The target is a DUF6894 domain-containing protein from Methylobacterium.

Target sequence: MARYRFHATNGYAFVLDAVGRDVRRPERLTRRAVEVAESVMEELDDQEDWSEWSVTVHDLSGRRVLVQPFVSRAGGASQAA

Starting antibody Fv, numbered sequentially along each chain: VH: QVQLQESGPGLVKPSETLSLTCTVSGFISKSDDFHWVRQAPGKGLEWLGVIEYSGSTYYNTPFTSRLTISVDTSKNQFSLKLSSVTAADTAVYYCARTNVRLRHHWGQGTLVTVSS VL: EIVLTQSPDFQSVTPKEKVTITCRASQSVSKNLHWYQQKPDQSPKLLIKHATELASGIPSRFSGSGSGTDFTLTINSLEAEDAATYYCQQFLDLPVTFGQGTKLEIK

Here is the predicted structure of the unmutated complex.
Amino acid sequence: MARYRFHATNGYAFVLDAVGRDVRRPERLTRRAVEVAESVMEELDDQEDWSEWSVTVHDLSGRRVLVQPFVSRAGGASQAA
Amino acid sequence: QVQLQESGPGLVKPSETLSLTCTVSGFISKSDDFHWVRQAPGKGLEWLGVIEYSGSTYYNTPFTSRLTISVDTSKNQFSLKLSSVTAADTAVYYCARTNVRLRHHWGQGTLVTVSS
Amino acid sequence: EIVLTQSPDFQSVTPKEKVTITCRASQSVSKNLHWYQQKPDQSPKLLIKHATELASGIPSRFSGSGSGTDFTLTINSLEAEDAATYYCQQFLDLPVTFGQGTKLEIK
């Protein structure tokens, strides 16, 4: 089990993860990043376009271990706000 | 019109604490982020850190032991304190505001000189 | 930390010529790379956002391209007023970082 920070950004602002989240296995980081993205989309419900948003996942030393886009590129569809 | 204005002493003695305030005119929302960036004379831009409206911060690695950024939403202000300064901390200091929907706005910058 | 390396550091150019400035990231920043223009004694001014989008009020002679690690700012017909220092900035990863700058002067 290790602690990671899950920040979100669209290139204009950050949603910071001040506390961090414990993750038992590194292979679960993608799923946890998707959960964080969903939480941000619920919190900032006045946003129309999520295509520029990503979650960046960092270990406690500050190294980036994962980048998870909010919108997956499947068939060109994007999530509406 | 939204404006940012840096204020603070232009001269600070070595080993002391550099203290600056950025005053934001206009509305501050919970989605605003506030940044400090500096530029030594003749040099490039160096990002120092960010504070969210909530008070959450992230500091650039070289500054984690010396830098404090804070926000006072009742005064529409955020501030920077940098402890144990040396001549290497002489720079123009900019405050900046970014928002999830829009714009980044920069202040005009204020020169701080670290000298005996 | 993502290091951004610009090329060239300095360029002396003739008006109406095409100018190309590059920015290379040490790790992918996808499209989260911005270009700023800074004139002496002024705050930086946003030119290009998200690698390719022209910012509001910026002349169409400016353009940006790239994704991932390699990015380019192009000025297609240089004007005298374009003499400035240009910076790339990534805003994907914390800490936010800037390139070292490219100074353009007019011959």
């Amino acid at each position: 089990m290790a602690r990671y920070r899950f920040h979100a950004t669209n290139g204009y602002a950050f949603v910071l993860d001040a506390v961090g989240r414990d993750v038992r296995r590194p292979e679960r980081l993608t799923r946890r990043a998707v959960e964080v993205a969903e939480s941000v989309m619920e919190e900032l419900d006045d946003q129309e376009d999520w295509s520029e948003w990503s979650v960046t996942v960092h270990d406690l030393s500050g190294r980036r271990v994962l980048v998870q886009p909010f919108v997956s590129r499947a068939g060109g569809a994007s999530q509406a706000a | 019109q939204v404006q940012l204005q840096e204020s603070g002493p232009g001269l600070v003695k070595p080993s002391e604490t550099l203290s600056l305030t950025c005053t934001v005119s206009g509305f501050i929302s919970k989605s605003d982020d506030f940044h400090w960036v500096r530029q030594a004379p003749g040099k490039g831009l160096e990002w120092l850190g960010v504070i969210e409206y909530s008070g959450s911060t992230y500091y650039n690695t070289p500054f984690t032991s010396r830098l404090t950024i804070s926000v006072d939403t009742s005064k529409n202000q955020f501030s920077l304190k940098l402890s144990s300064v040396t001549a290497a901390d002489t720079a123009v200091y900019y405050c900046a505001r970014t928002n999830v929907r829009l714009r980044h706005h920069w202040g005009q910058g204020t020169l701080v000189t670290v000298s005996s | 930390e993502i290091v951004l390396t610009q090329s060239p550091d300095f360029q002396s150019v003739t008006p109406k010529e095409k100018v190309t400035i590059t920015c290379r990231a040490s790790q992918s920043v996808s499209k989260n790379l911005h270009w700023y223009q800074q004139k002496p004694d002024q705050s930086p001014k946003l030119l290009i956002k998200h690698a390719t989008e022209l910012a509001s009020g910026i002349p169409s002679r400016f353009s940006g391209s790239g994704s991932g690690t390699d990015f380019t700012l192009t000025i297609n017909s240089l004007e005298a007023e374009d003499a400035a220092t240009y910076y790339c900035q990534q805003f994907l990863d914390l800490p936010v970082t800037f390139g070292q700058g490219t100074k353009l002067e007019i011959k």

All structures and changes in binding described here are predictions, and none has been measured.

## Step 1: Heavy-chain 57 and light-chain 94

Heavy-chain Thr57→Ser + light-chain Leu94→Lys ranks far worse than the starting design, which remains the parent. Leu94 lies against target His7 and Phe14, while Thr57 only grazes target Leu16. The variant cannot be placed on the target with confidence, so its contacts are unknown. Putting a charge where leucine covers two rings is the likelier problem, although this step cannot separate the edits.

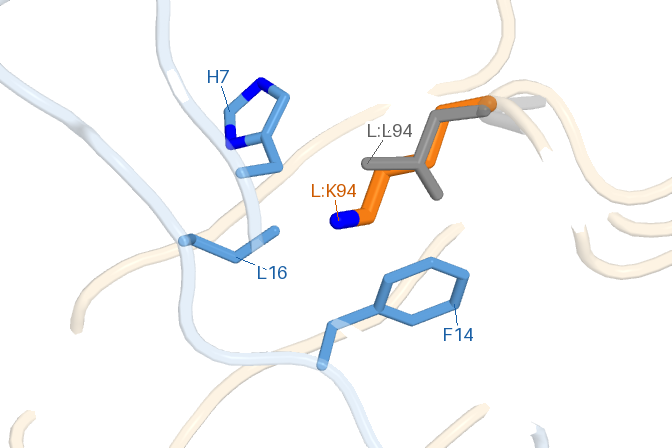
Light-chain Leu94→Lys is laid onto the parent's pose near His7, Phe14 and Leu16, with the old side chain gray, the new one orange and these target residues blue. The close-ups each come from a single predicted structure, whose polar contacts are dashed; the text counts only contacts that most of the models share.

## Step 2: Heavy-chain 56 and light-chain 93

Heavy-chain Ser56→Phe + light-chain Asp93→Tyr is expected to reduce affinity. In the parent, Ser56 touches target Leu16, and Asp93 rests against target His58 and Arg64. No reliable pose emerges for the variant. Either new ring might crowd its site, and tyrosine also removes a negative charge beside the arginine.

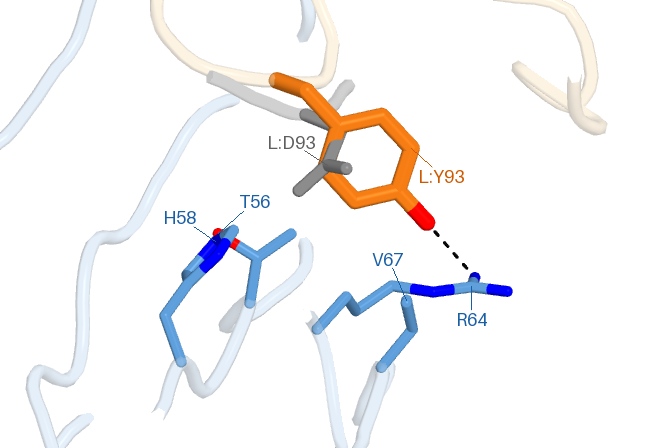
Light-chain Asp93→Tyr is shown with target Thr56, His58, Arg64 and Val67.

## Step 3: Threonine at light-chain 92

Light-chain Leu92→Thr ranks far worse. This CDR-L3 leucine sits on Thr56 in a target strand, and its replacement leaves the binding mode uncertain. Threonine is shorter, more polar and branched close to the backbone, so it may be unable to cover the same surface.

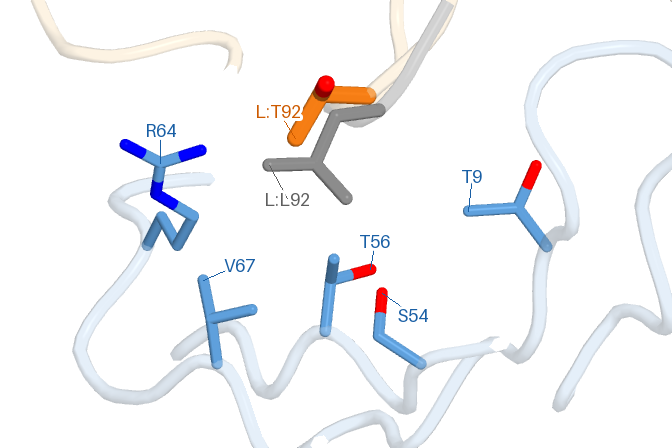
Light-chain Leu92→Thr appears with target Thr9, Ser54, Thr56, Arg64 and Val67.

## Step 4: Glutamate at light-chain 96

Light-chain Val96→Glu is expected to reduce affinity sharply. Val96, also in CDR-L3, makes a nonpolar contact with target Phe14. There is no dependable structure for the variant, but a carboxylate here would probably have to shed water without finding a polar partner in return.

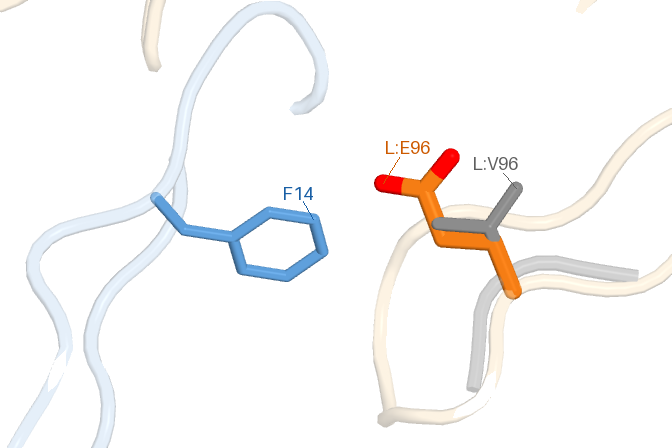
Light-chain Val96→Glu is overlaid on the parent's pose beside target Phe14.

## Step 5: Serine at light-chain 92

With light-chain Leu92→Ser, the design ranks worse and its pose is uncertain. Like threonine, serine probably offers target Thr56 too little nonpolar surface. The contacts do not explain why the smaller residue does less harm.

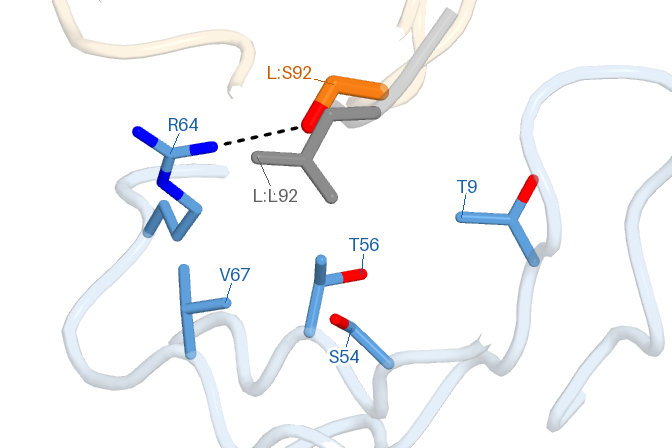
Light-chain Leu92→Ser is drawn with target Thr9, Ser54, Thr56, Arg64 and Val67.

## Step 6: Heavy-chain 102 and light-chain 92

Heavy-chain Leu102→Thr + light-chain Leu92→Met is expected to enhance affinity greatly, and this design becomes the parent. In CDR-H3, Thr102 settles against target Tyr12, which leucine only brushes. Met92 keeps the contact with target Thr56 and extends to target Val67, plausibly because its flexible, unbranched side chain reaches farther while staying nonpolar. Both positions gain contact, so this step alone cannot divide the credit.

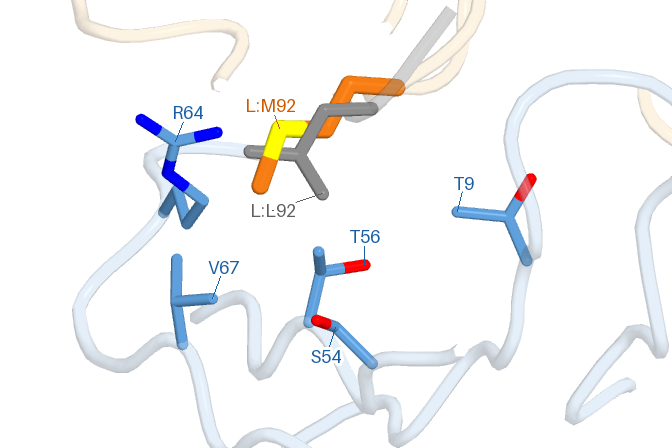
Light-chain Leu92→Met is shown among target Thr9, Ser54, Thr56, Arg64 and Val67.

## Step 7: Methionine at heavy-chain 56

Heavy-chain Ser56→Met ranks about the same and is not kept. In the current parent, this CDR-H2 serine skims target Leu16 and Ala18. Methionine makes fuller contact with both, and heavy-chain Val50 also meets Leu16. The added packing may be offset by the cost of holding a long, flexible side chain still.

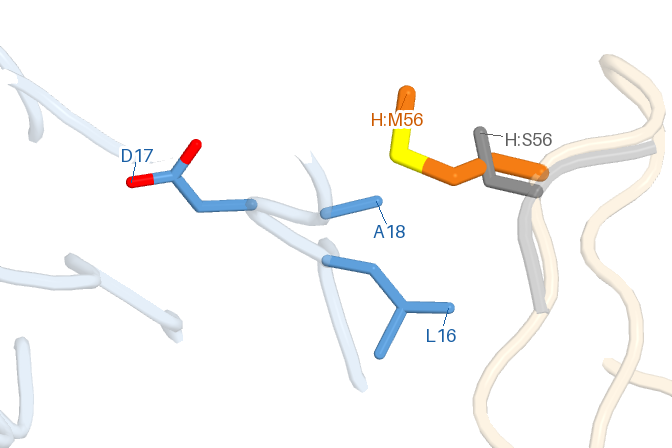
Heavy-chain Ser56→Met appears beside target Leu16, Asp17 and Ala18.

## Step 8: Lysine at light-chain 94

On its own, light-chain Leu94→Lys ranks far worse. The parent's leucine covers target His7 and Phe14, whereas the lysine variant has no trustworthy pose. This edit could therefore account for the loss in step 1, and it suggests that the aromatic patch tolerates a positive charge poorly.

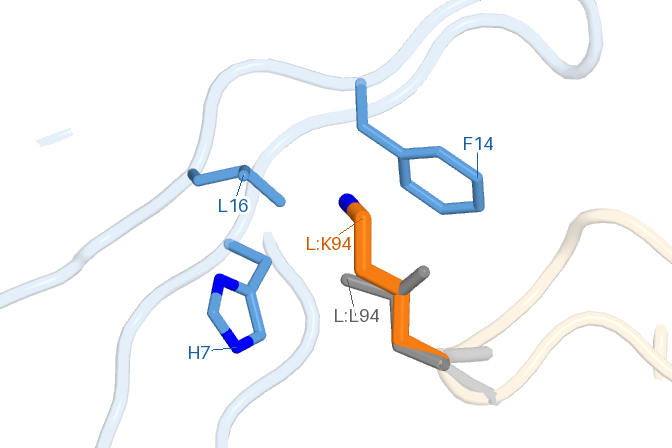
Light-chain Leu94→Lys is placed on the parent's pose with target His7, Phe14 and Leu16.

## Step 9: Heavy-chain 101 and light-chain 94

Heavy-chain Arg101→Lys + light-chain Leu94→His is expected to reduce affinity substantially. Arg101 in CDR-H3 forms a salt bridge with target Asp46, and lysine keeps the charge but has less reach and fewer ways to hydrogen-bond. Histidine brings a polar ring to leucine's spot on target His7 and Phe14. With two edits and an unresolved pose, either could be responsible.

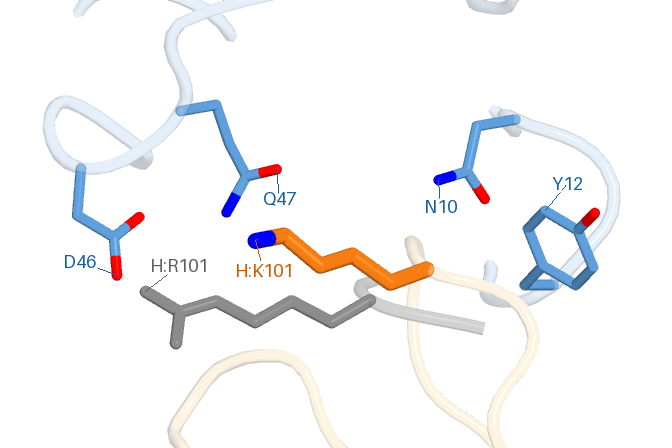
Heavy-chain Arg101→Lys is overlaid on the parent's pose near target Asn10, Tyr12, Asp46 and Gln47.

## Step 10: Glycine at heavy-chain 102

Heavy-chain Thr102→Gly ranks better and is carried forward. Glycine gives up most of threonine's contact with target Tyr12. Elsewhere, heavy-chain Ser56 gains contact with target Leu16, and heavy-chain Val100 loses it with target Gln47. These changes do not explain the improvement, though glycine may let CDR-H3 adopt a less strained shape.

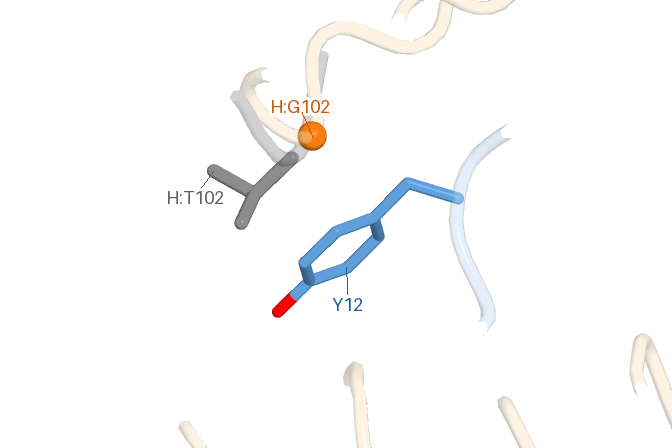
Heavy-chain Thr102→Gly is shown next to target Tyr12.

## Step 11: Leucine at light-chain 92

Light-chain Met92→Leu is expected to reduce affinity, so methionine stays. Leucine still touches target Thr56 but falls short of Val67. By reversing just one edit from step 6, this variant shows that methionine helps the ranking by itself, probably through that extra nonpolar contact.

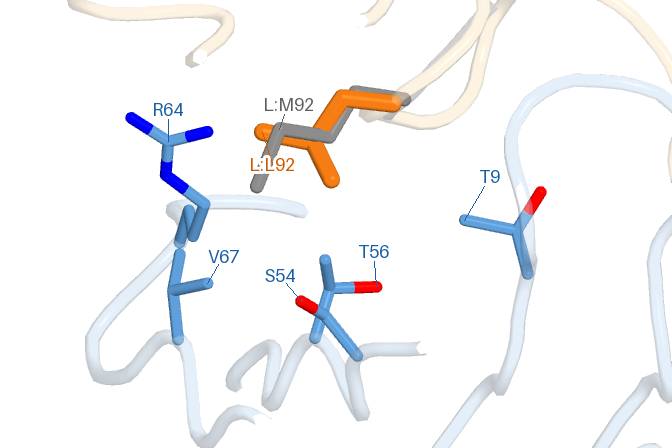
Light-chain Met92→Leu appears with target Thr9, Ser54, Thr56, Arg64 and Val67.

## Step 12: Leucine at light-chain 50

Light-chain His50→Leu ranks worse than the parent. This CDR-L2 histidine hydrogen-bonds to the backbone of target Asn10 and to target Tyr12 and Glu52, while also resting against the latter two. Leucine touches target Gly11 and Tyr12 but makes none of those bonds. Nonpolar contact alone seems a poor substitute among these polar partners.

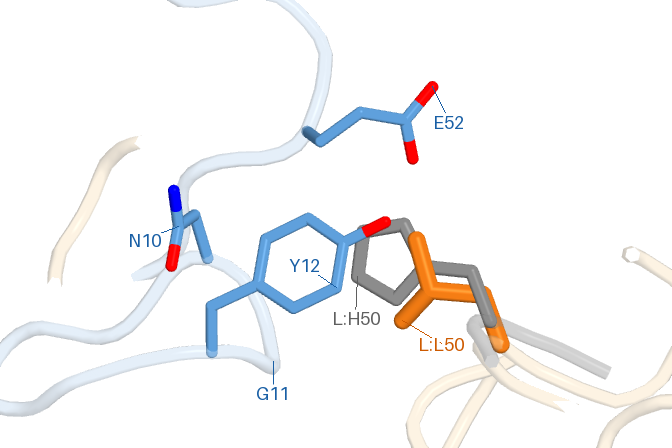
Light-chain His50→Leu is drawn with target Asn10, Gly11, Tyr12 and Glu52.

## Step 13: Heavy-chain 100 and light-chain 50

The pair heavy-chain Val100→Trp + light-chain His50→Glu ranks far worse. Tryptophan keeps valine's backbone hydrogen bond to target Asn10 and its contact with Trp53, and adds target Ala13, Val15 and Leu44. Glu50 still touches target Tyr12, but loses histidine's hydrogen bonds and puts a negative charge near target Glu52. Separately, heavy-chain Glu52 loses its bond to the backbone of target Leu16. Repulsion and lost bonds plausibly outweigh the new packing, though tryptophan's own effect is unknown.

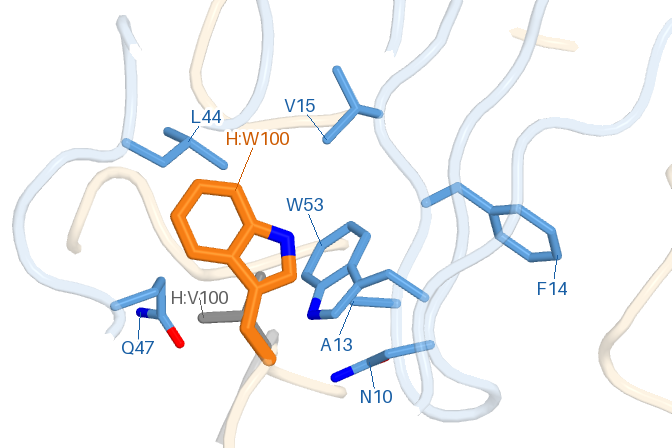
Heavy-chain Val100→Trp is shown with target residues including Asn10, Ala13, Val15, Leu44 and Trp53.

## Step 14: Glycine at light-chain 93

Light-chain Asp93→Gly is expected to reduce affinity greatly. In this parent, Asp93 lies against target His58 and Arg64 and forms a salt bridge with the arginine. Glycine has only glancing contact with target Phe14 and Arg64. Heavy-chain Val100 regains target Gln47, but that apparently cannot make up for the missing charge pair and packing.

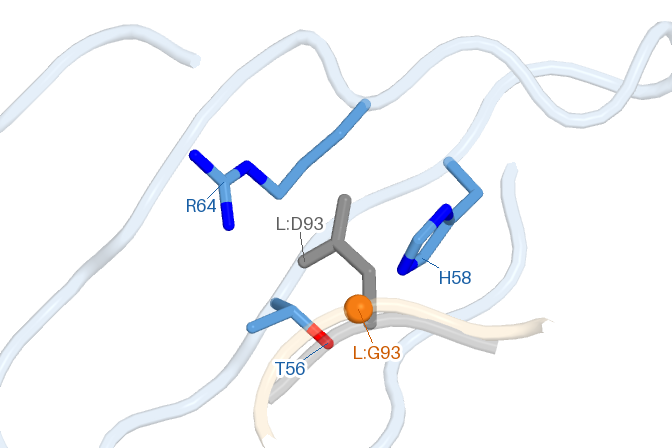
Light-chain Asp93→Gly appears beside target Thr56, His58 and Arg64.

## Step 15: Tryptophan at light-chain 93

Light-chain Asp93→Trp ranks far worse too, and yields no convincing pose. Tryptophan has ample surface to offer target His58 and Arg64, but cannot form the salt bridge. Since both a tiny and a bulky neutral residue fare badly, the site probably favors aspartate's combination of charge and compact size.

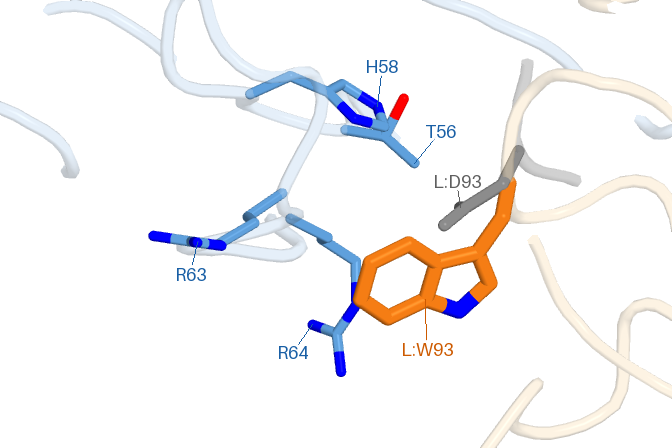
Light-chain Asp93→Trp is drawn with target Thr56, His58, Arg63 and Arg64.

## Step 16: Proline at light-chain 94

Light-chain Leu94→Pro is expected to enhance affinity, and the parent takes on this edit. Proline touches target His7 and Phe14, just as leucine does. On the heavy-chain side, Glu52 gains contact with target Val15 and Val100 with target Gln47, while Ser56 loses target Leu16. Proline is nonpolar, unlike lysine or histidine, and often sits well against aromatic rings. Its advantage over leucine may come from stiffening CDR-L3 in a suitable shape.

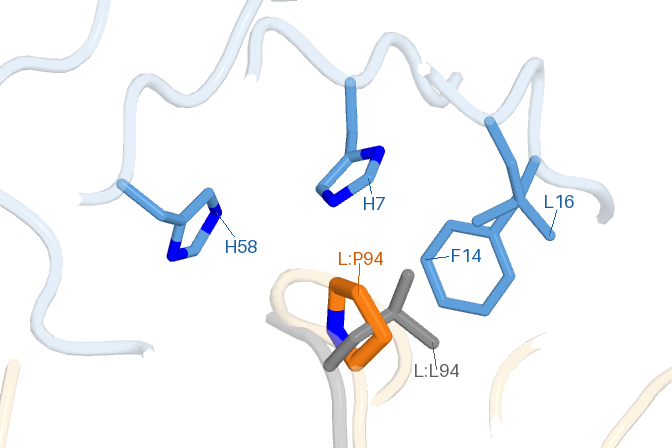
Light-chain Leu94→Pro is shown with target His7, Phe14, Leu16 and His58.

## Step 17: Leucine at heavy-chain 52

Heavy-chain Glu52→Leu leaves predicted affinity essentially unchanged, and the parent stays. This CDR-H2 glutamate lies along target Val15 and Leu16 and hydrogen-bonds to the Leu16 backbone. Leucine loses the bond and contacts target Phe14 and Leu16, which looks like an even trade of polar bonding for nonpolar packing.

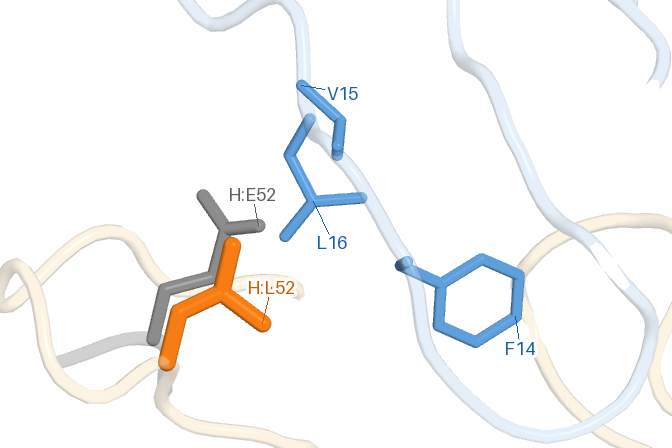
Heavy-chain Glu52→Leu appears with target Phe14, Val15 and Leu16.

## What the predictions favor

The best design carries heavy-chain Leu102→Gly + light-chain Leu92→Met + light-chain Leu94→Pro. It ranks far better than the start, and its interface is modelled with confidence.

Final sequence: VH: QVQLQESGPGLVKPSETLSLTCTVSGFISKSDDFHWVRQAPGKGLEWLGVIEYSGSTYYNTPFTSRLTISVDTSKNQFSLKLSSVTAADTAVYYCARTNVRGRHHWGQGTLVTVSS VL: EIVLTQSPDFQSVTPKEKVTITCRASQSVSKNLHWYQQKPDQSPKLLIKHATELASGIPSRFSGSGSGTDFTLTINSLEAEDAATYYCQQFMDPPVTFGQGTKLEIK

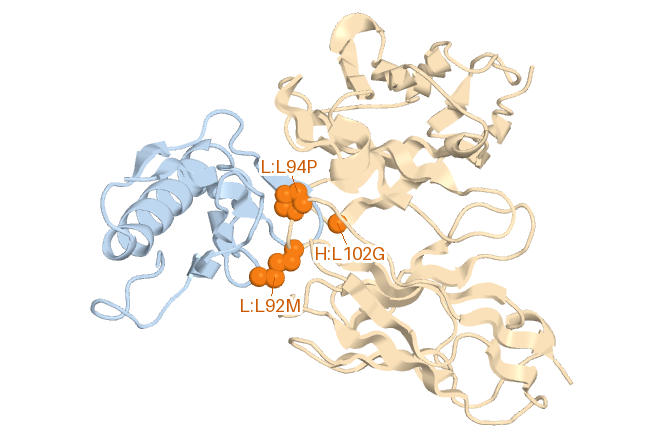
The whole final complex is shown with the target pale blue, the binder pale orange and the side chains that differ from the start as orange spheres.

The clearest preferences lie in CDR-L3, which meets the target's strands. The predictions favor a long, nonpolar methionine at light-chain 92 to reach target Thr56 and Val67, and aspartate at light-chain 93 to pair with target Arg64. Light-chain 94 does best with proline against target His7 and Phe14, and light-chain 96 with a nonpolar residue such as valine beside Phe14. Short polar residues at 92, glycine or tryptophan at 93, lysine at 94 and glutamate at 96 are all best avoided.

The target stretch from Asn10 to Phe14 is held by both chains. Here light-chain 50 favors a hydrogen-bonding histidine over leucine, and an acid near target Glu52 looks risky. Light-chain His34 and Phe91 and heavy-chain Asp33, Thr98 and Val100 also hydrogen-bond to this stretch, while heavy-chain Arg101 pairs with target Asp46, though no step tests any of these alone.

Heavy-chain 102 favors glycine over threonine despite making less contact. Near target Leu16, heavy-chain 52 accepts glutamate or leucine and heavy-chain 56 accepts serine or methionine, with no predicted gain from the more nonpolar choice.